An arginine sits beside an aspartate in a loop of the target, an archaeal PRC-barrel domain-containing protein, and brings a positive charge to an acidic chain. The binder is a nanobody, numbered sequentially along its chain.

Target sequence: MDKEQVRMAIFGREILGNVVVDRTGAVMGSLIDLSFDLNTGLISELLVEVEAGLDPSALPFEHAGRSVKIPGTAVARIAENIHLNV

Starting nanobody: QVQLVESGGGLVQAGGSLRLSCAASGRTDSIYHYGWFRQAPGKEREFVAAIRVGDGKTYYADSVKGRFTISRDNAKNTVYLQMNSLKPEDTAVYYCAAKLGIVGPNAAERYQYWGQGTQVTVSS

Here is the predicted structure of the unmutated complex.
Amino acid sequence: MDKEQVRMAIFGREILGNVVVDRTGAVMGSLIDLSFDLNTGLISELLVEVEAGLDPSALPFEHAGRSVKIPGTAVARIAENIHLNV
Amino acid sequence: QVQLVESGGGLVQAGGSLRLSCAASGRTDSIYHYGWFRQAPGKEREFVAAIRVGDGKTYYADSVKGRFTISRDNAKNTVYLQMNSLKPEDTAVYYCAAKLGIVGPNAAERYQYWGQGTQVTVSS
């Protein structure tokens, strides 16, 4: 793919279900939902269902069952995958 | 980019103790976990312990829980493995490893940097 075309924005619905990876490309889970700061409109948290075989409690994020809440500040890049900076 | 140097291995009688050290140097500011792995002759490398850099959360293999303690001195960039109540089955080469991402603290394939290893031999 030619790198001359980079999308500047994406609709939230387009990335629901997308794979979330850590900074090394290791799969962490899939995106369930987004939350937004009501004052700024910025993404506040990502709700992520943790990959089967991984322990949600071993991750540094608040969890409930198999889901974790990842702060928007931990996102490095959103493309085909959602890449974390950790 | 990251260099890891283990020390402290040796010969010890069963029931004894050893403390392994792992000095980390280079670009260490991006390391998320440090881990210890071991490999006995003819066996696959196995997870021993890991520590998360930010908050110090520790992870242990069931076979070492209660006997081994991983710790880290932030100021010295050094990771330790205190091994107590040693058994002959603990005999192995012990490797220090460093990991850049948050996924899989106990998975060797997730670690990017490895030390040379230090031999621990536990005699009966």
């Amino acid at each position: 793919m030619d790198k001359e075309q980079v999308r500047m924005a994406i609709f939230g619905r387009e990335i629901l279900g997308n794979v979330v990876v850590d900074r090394t490309g290791a799969v962490m889970g899939s995106l369930i939902d987004l939350s937004f700061d009501l004052n700024t409109g910025l993404i506040s948290e990502l709700l992520v269902e943790v990959e089967a075989g991984l322990d949600p409690s071993a991750l540094p994020f608040e969890h409930a069952g198999r889901s974790v809440k990842i702060p928007g500040t931990a996102v490095a890049r959103i493309a085909e995958n959602i890449h974390l900076n950790v | 980019q990251v260099q890891l140097v283990e020390s402290g291995g040796g010969l010890v009688q069963a029931g004894g103790s050893l403390r392994l050290s792992c000095a980390a140097s280079g670009r260490t500011d991006s390391i998320y976990h440090y881990g210890w792995f071991r490999q006995a002759p003819g066996k696959e490398r196995e997870f021993v312990a890991a520590i998360r850099v930010g908050d110090g959360k520790t992870y242990y293999a069931d076979s070492v829980k209660g006997r081994f303690t991983i710790s880290r001195d932030n100021a010295k960039n050094t990771v330790y493995l205190q091994m107590n109540s040693l058994k002959p089955e603990d005999t192995a080469v012990y490797y220090c490893a460093a990991k850049l991402g948050i996924v899989g603290p106990n998975a060797a394939e997730r670690y990017q940097y490895w030390g040379q290893g230090t031999q621990v031999t536990v005699s009966s």

All structures here are predicted, and each outcome comes from comparing modelled interfaces, with nothing measured. Every design is built on the best one so far, called the template. The first template is the starting nanobody, which the prediction cannot place reliably on the target.

Design 1 makes S30L/Y32W/Y59G/I102P, spanning the binder's three CDR loops, at positions with no known contacts. It is predicted to bind worse. Its placement is also uncertain, so neither the bulkier CDR1 nor the backbone changes from glycine and proline can be singled out.

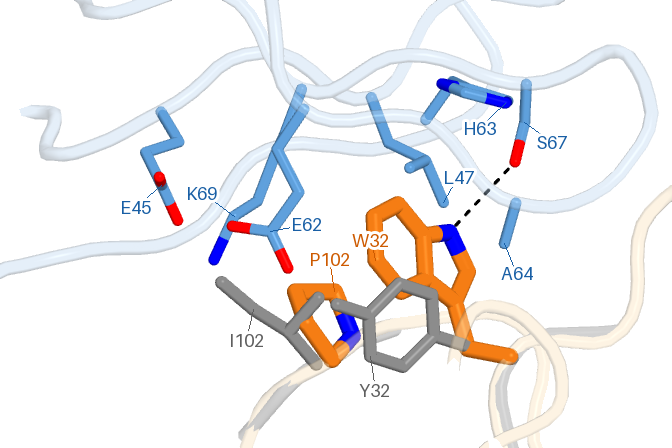
I102P and Y32W near target E45, L47, E62 and H63, with the old binder laid onto the new pose; old side chains are gray, new ones orange and target residues blue. These views use one predicted model apiece and draw its polar contacts as dashes; only those that persist from model to model count as bonds in the text.

Design 2, Y32N/L100A/G101N/I102S, replaces one CDR1 residue and a stretch of CDR3, none with an established partner. It ranks worse and remains unplaced. Losing aromatic and aliphatic side chains may leave too little nonpolar surface to bury.

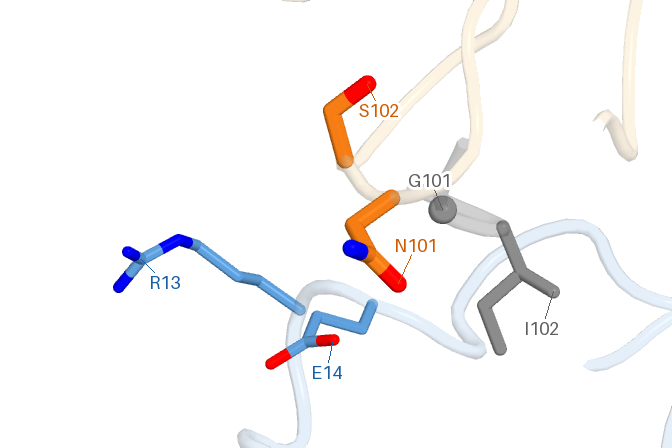
I102S and G101N near target R13 and E14, with the old binder laid onto the new pose.

Design 3 tests S30R alone, exchanging a small CDR1 serine of unknown contacts for a long, positive side chain. Predicted binding is weaker. No dependable pose emerges, so the target's overall acidity is apparently not enough to make this added charge useful.

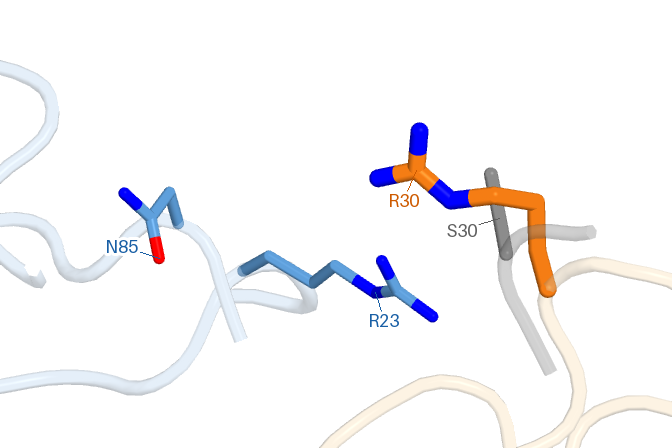
S30R with target R23 and N85.

In design 4, S30Q/G101K/I102K lengthens the same serine and puts lysines in CDR3, where the old residues have no assigned contacts. The combination is computed to be unfavorable. The binder is still unplaced, and more positive charge again brings no gain.

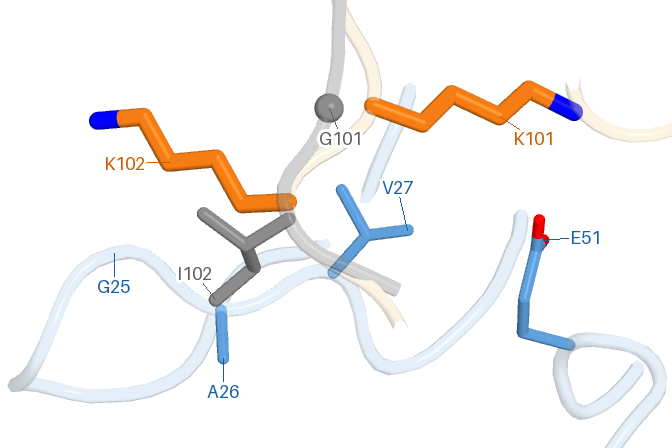
I102K and G101K near target G25, A26, V27 and E51, with the old binder laid onto the new pose.

Design 5 carries Y32F/Y59H/L100M/I102W, changing side chains in every CDR whose partners are unknown while keeping them large. It ranks worse than the template. Tryptophan offers a broad face for packing, but no trustworthy interface forms to show it being used.

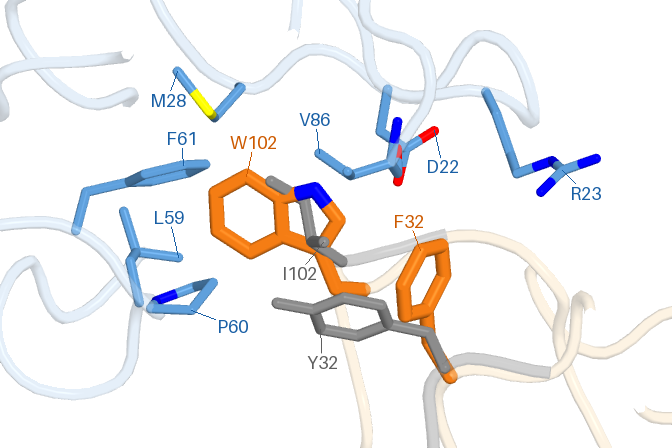
I102W and Y32F with target D22, R23, M28, P60 and F61.

Design 6 is the single replacement Y59N, which trades a CDR2 tyrosine with no defined contact for a short amide. It is predicted to be harmful. The pose stays unresolved and offers no structural reason.

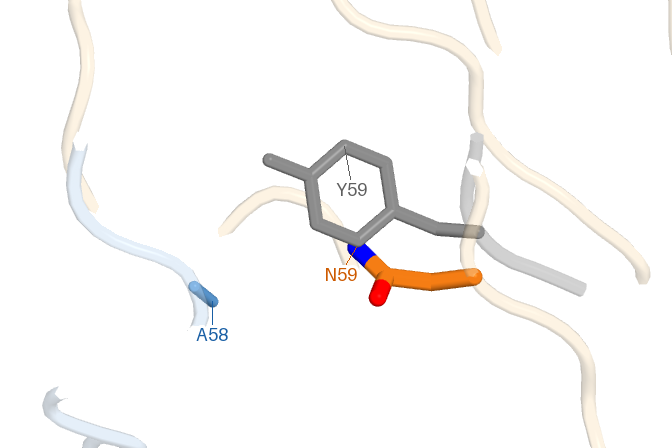
Y59N with target A58.

H33Y, in design 7, gives CDR1 a larger ring in place of a histidine whose contacts are likewise unknown. This design is predicted to bind worse. The tyrosine alone does not settle the binder on any site.

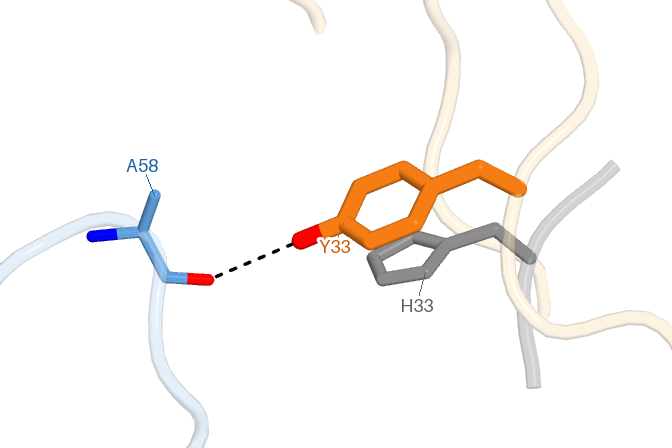
H33Y with target A58.

Design 8 makes I31T, keeping a branched side chain in CDR1 but making it polar; the isoleucine has no known partner. Predicted binding is weaker, and with the position still uncertain, the cause is unclear.

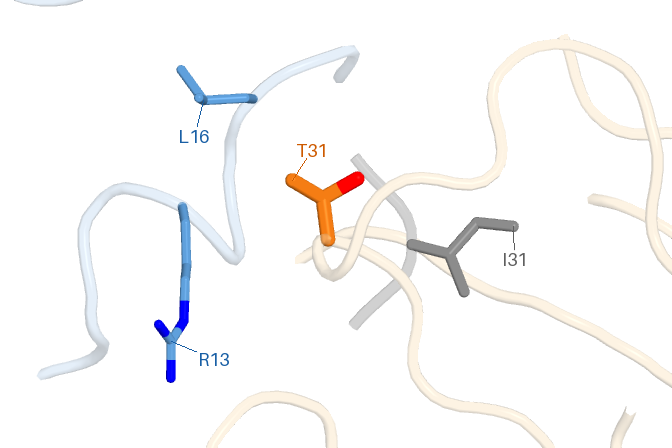
I31T near target R13 and L16, with the old binder laid onto the new pose.

Design 9 uses R110A to remove a CDR3 arginine with no established role at the interface. The replacement is computed to be unfavorable, and the binder remains unplaced. Subtracting a positive charge here does no more good than adding one elsewhere.

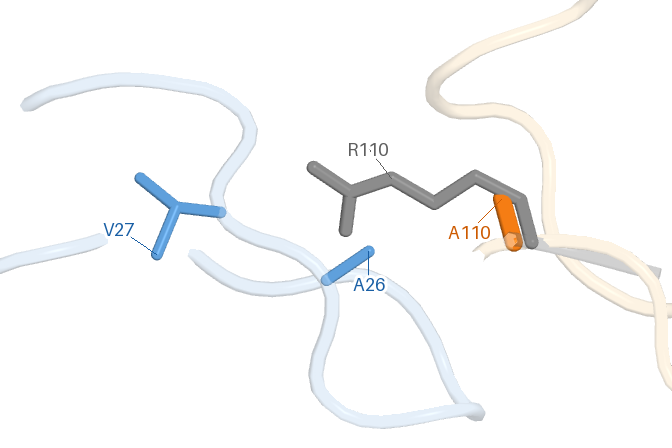
R110A with target A26 and V27.

Design 10, Y32L/K99F/L100T/V103Y, takes a ring out of CDR1 and adds rings to CDR3, again at positions without reliable contacts. It ranks worse. No convincing pose appears, and the replacements cannot be judged separately.

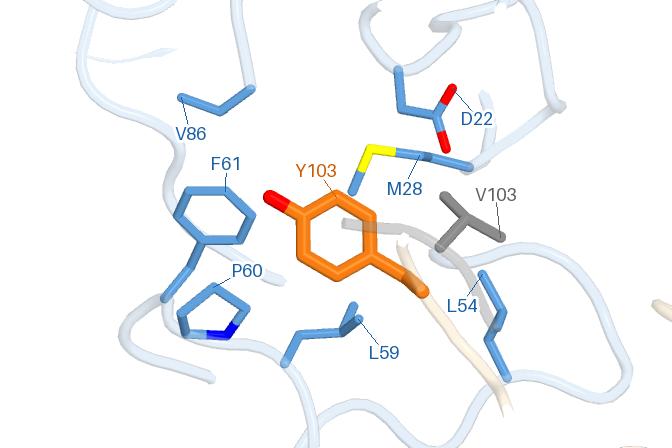
V103Y with target D22, M28, L54, L59, P60 and F61.

Design 11 rewrites adjacent CDR3 residues, whose partners are unknown, as L100Y/G101F/I102S. The set is predicted to be harmful and leaves the placement in doubt. Losing the glycine's flexibility or the isoleucine's nonpolar bulk could each contribute.

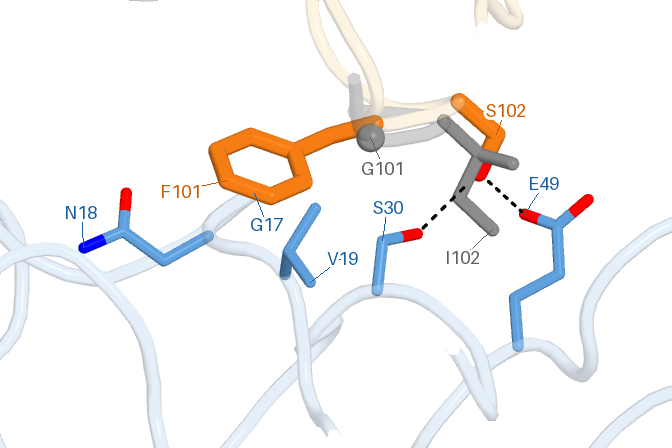
I102S and G101F near target G17, N18, V19, S30 and E49, with the old binder laid onto the new pose.

In design 12, S30N/R52D/Y59R/K99W rearranges the charges of CDR2 and alters the other loops too, with no contacts known for the old residues. It is predicted to bind worse. There is no credible interface to explain why, and the starting nanobody remains the template.

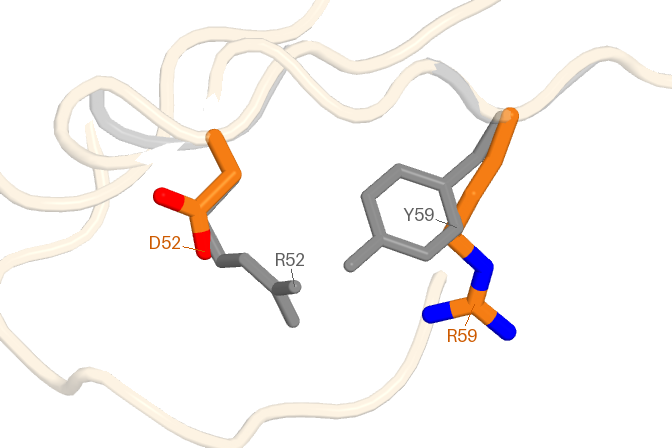
R52D and Y59R, with the old binder laid onto the new pose and no target residue close enough to draw.

Design 13 combines Y32D/H33Y/Y59N, replacing ring-bearing residues of CDR1 and CDR2 that have no assigned contacts. It ranks better and becomes the template. The binder now has a defined pose: its D32 forms a salt bridge with target R23, Y33 grazes target A58 and P60, and N59 rests against A58. H33Y and Y59N each rank worse alone, which suggests that the new charge pair matters, as does the lack of a gain in designs with neutral replacements at 32. Y32D is never tested by itself, however, so it may need its companions.

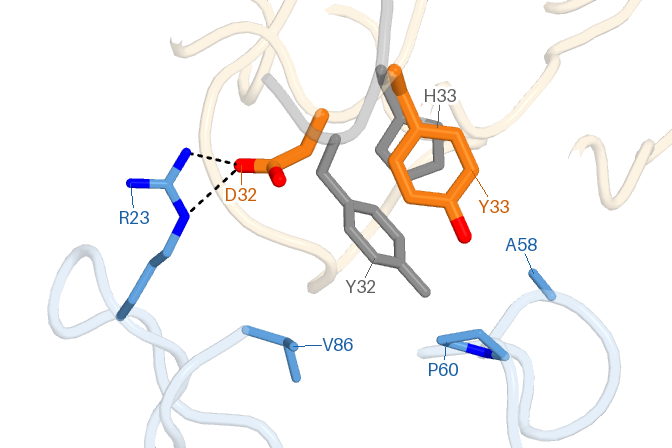
Y32D and H33Y with target R23, A58, P60 and V86.

Design 14 adds A107L, enlarging a CDR3 alanine that makes no consistent contact with the target. The replacement is predicted to be helpful and is carried forward. The leucine just reaches target L54. A longer nonpolar side chain plausibly extends the buried surface there, although the contact is light.

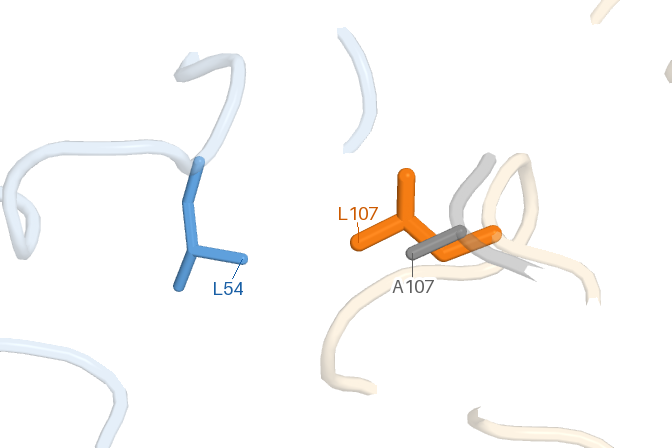
A107L with target L54.

Design 15 makes P105A, at a CDR3 proline that lies against target A58 in a short helix. Predicted binding is much stronger, and this becomes the template. The alanine only brushes A58, so the contacts do not explain so large a gain. Proline restricts the backbone and lacks an amide hydrogen, and removing it may let the rest of CDR3 sit better on the target.

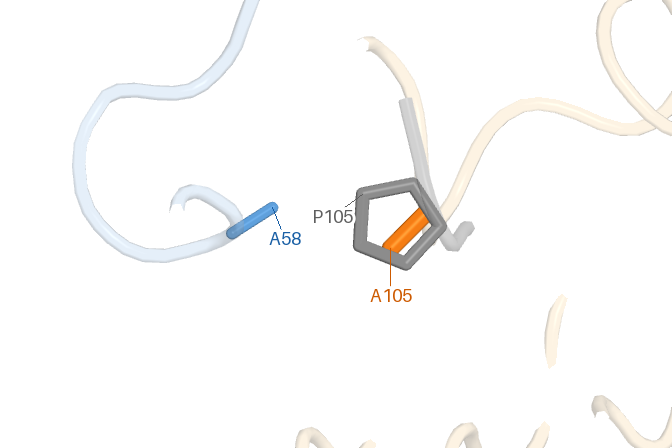
P105A with target A58.

Design 16 brings S30D/L100K/A108P/Q112D. In the template, CDR1's S30 hydrogen-bonds through its backbone to target R23, CDR3's L100 lightly touches target T24, and A108 and Q112 have no lasting contact. The design is predicted to bind better, and all its replacements are kept. D30 retains the backbone bond and adds a salt bridge to R23, while K100 skims R23 and T24; P108 and D112 still make no regular contact. Another acidic partner for the arginine is the likeliest reason, though no variant isolates it.

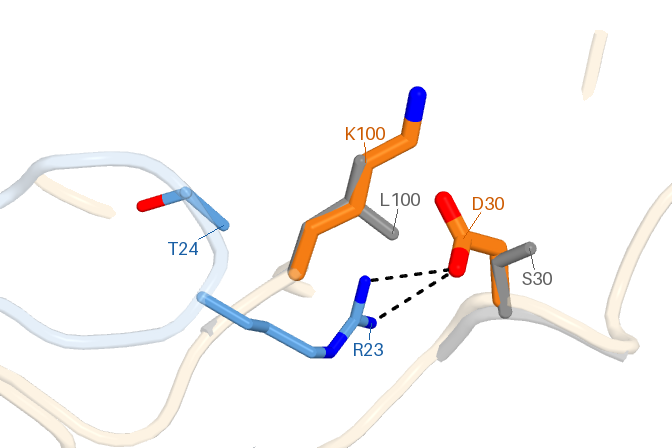
S30D and L100K with target R23 and T24.

Design 17 makes I31A/D32Y/Y33F/G101Y. Beforehand, the binder's I31 has no persistent contact, D32 pairs with target R23, Y33 grazes A58 and P60, and G101 lies lightly against D22, R23 and T24. The result ranks far worse, and the template stands. The defined pose is lost altogether. Tyrosine at 32 cannot form the salt bridge, and a ring at 101 may crowd the target loop, but the blame cannot be divided among the replacements.

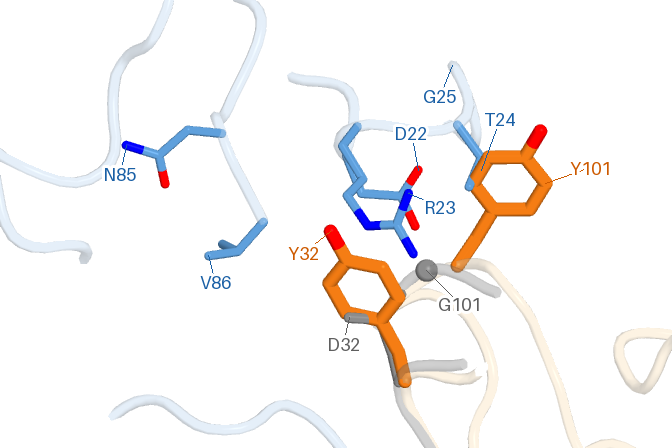
G101Y and D32Y near target D22, R23, T24 and G25, with the variant laid onto the earlier design's pose.

The best overall is design 16, which ranks far better than the start and has a confidently predicted interface. It carries S30D/Y32D/H33Y/Y59N/L100K/P105A/L107/A108P/Q112D, where L107 comes from A107L.

Final nanobody: QVQLVESGGGLVQAGGSLRLSCAASGRTDDIDYYGWFRQAPGKEREFVAAIRVGDGKTNYADSVKGRFTISRDNAKNTVYLQMNSLKPEDTAVYYCAAKKGIVGANLPERYDYWGQGTQVTVSS

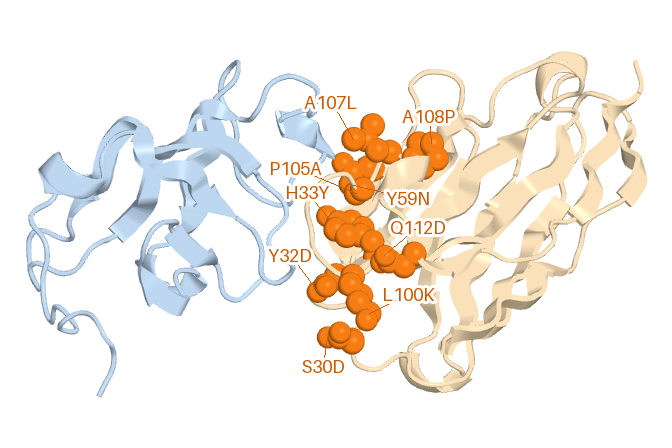
The whole final complex, with the target pale blue, the binder pale orange and the side chains that differ from the start as orange spheres.

The predictions favor a binder that meets target R23 with acidic side chains, here D30 and D32 in CDR1. Next to that, they favor nonpolar residues in CDR3. Binder I102 packs against target M28, P60, F61 and V86, while V103 lies against D22, A26, V27, M28 and L54, and both hydrogen-bond through their backbones to D22. Every design that replaces either ranks worse, though always with other replacements and before a pose is established.

In CDR2, the modelled interface uses polar side chains: K57 and N59 hydrogen-bond to the backbone of target S57, and R52 and K57 lie against P60. In CDR3, the predictions prefer leucine to alanine at 107, near target L54, and strongly prefer alanine to proline at 105. They argue against that proline and against arginine at 30, the latter tested only on the starting nanobody. Giving up the acid at 32 and putting bulk at 101 both look risky, though the evidence comes from designs with several replacements at once.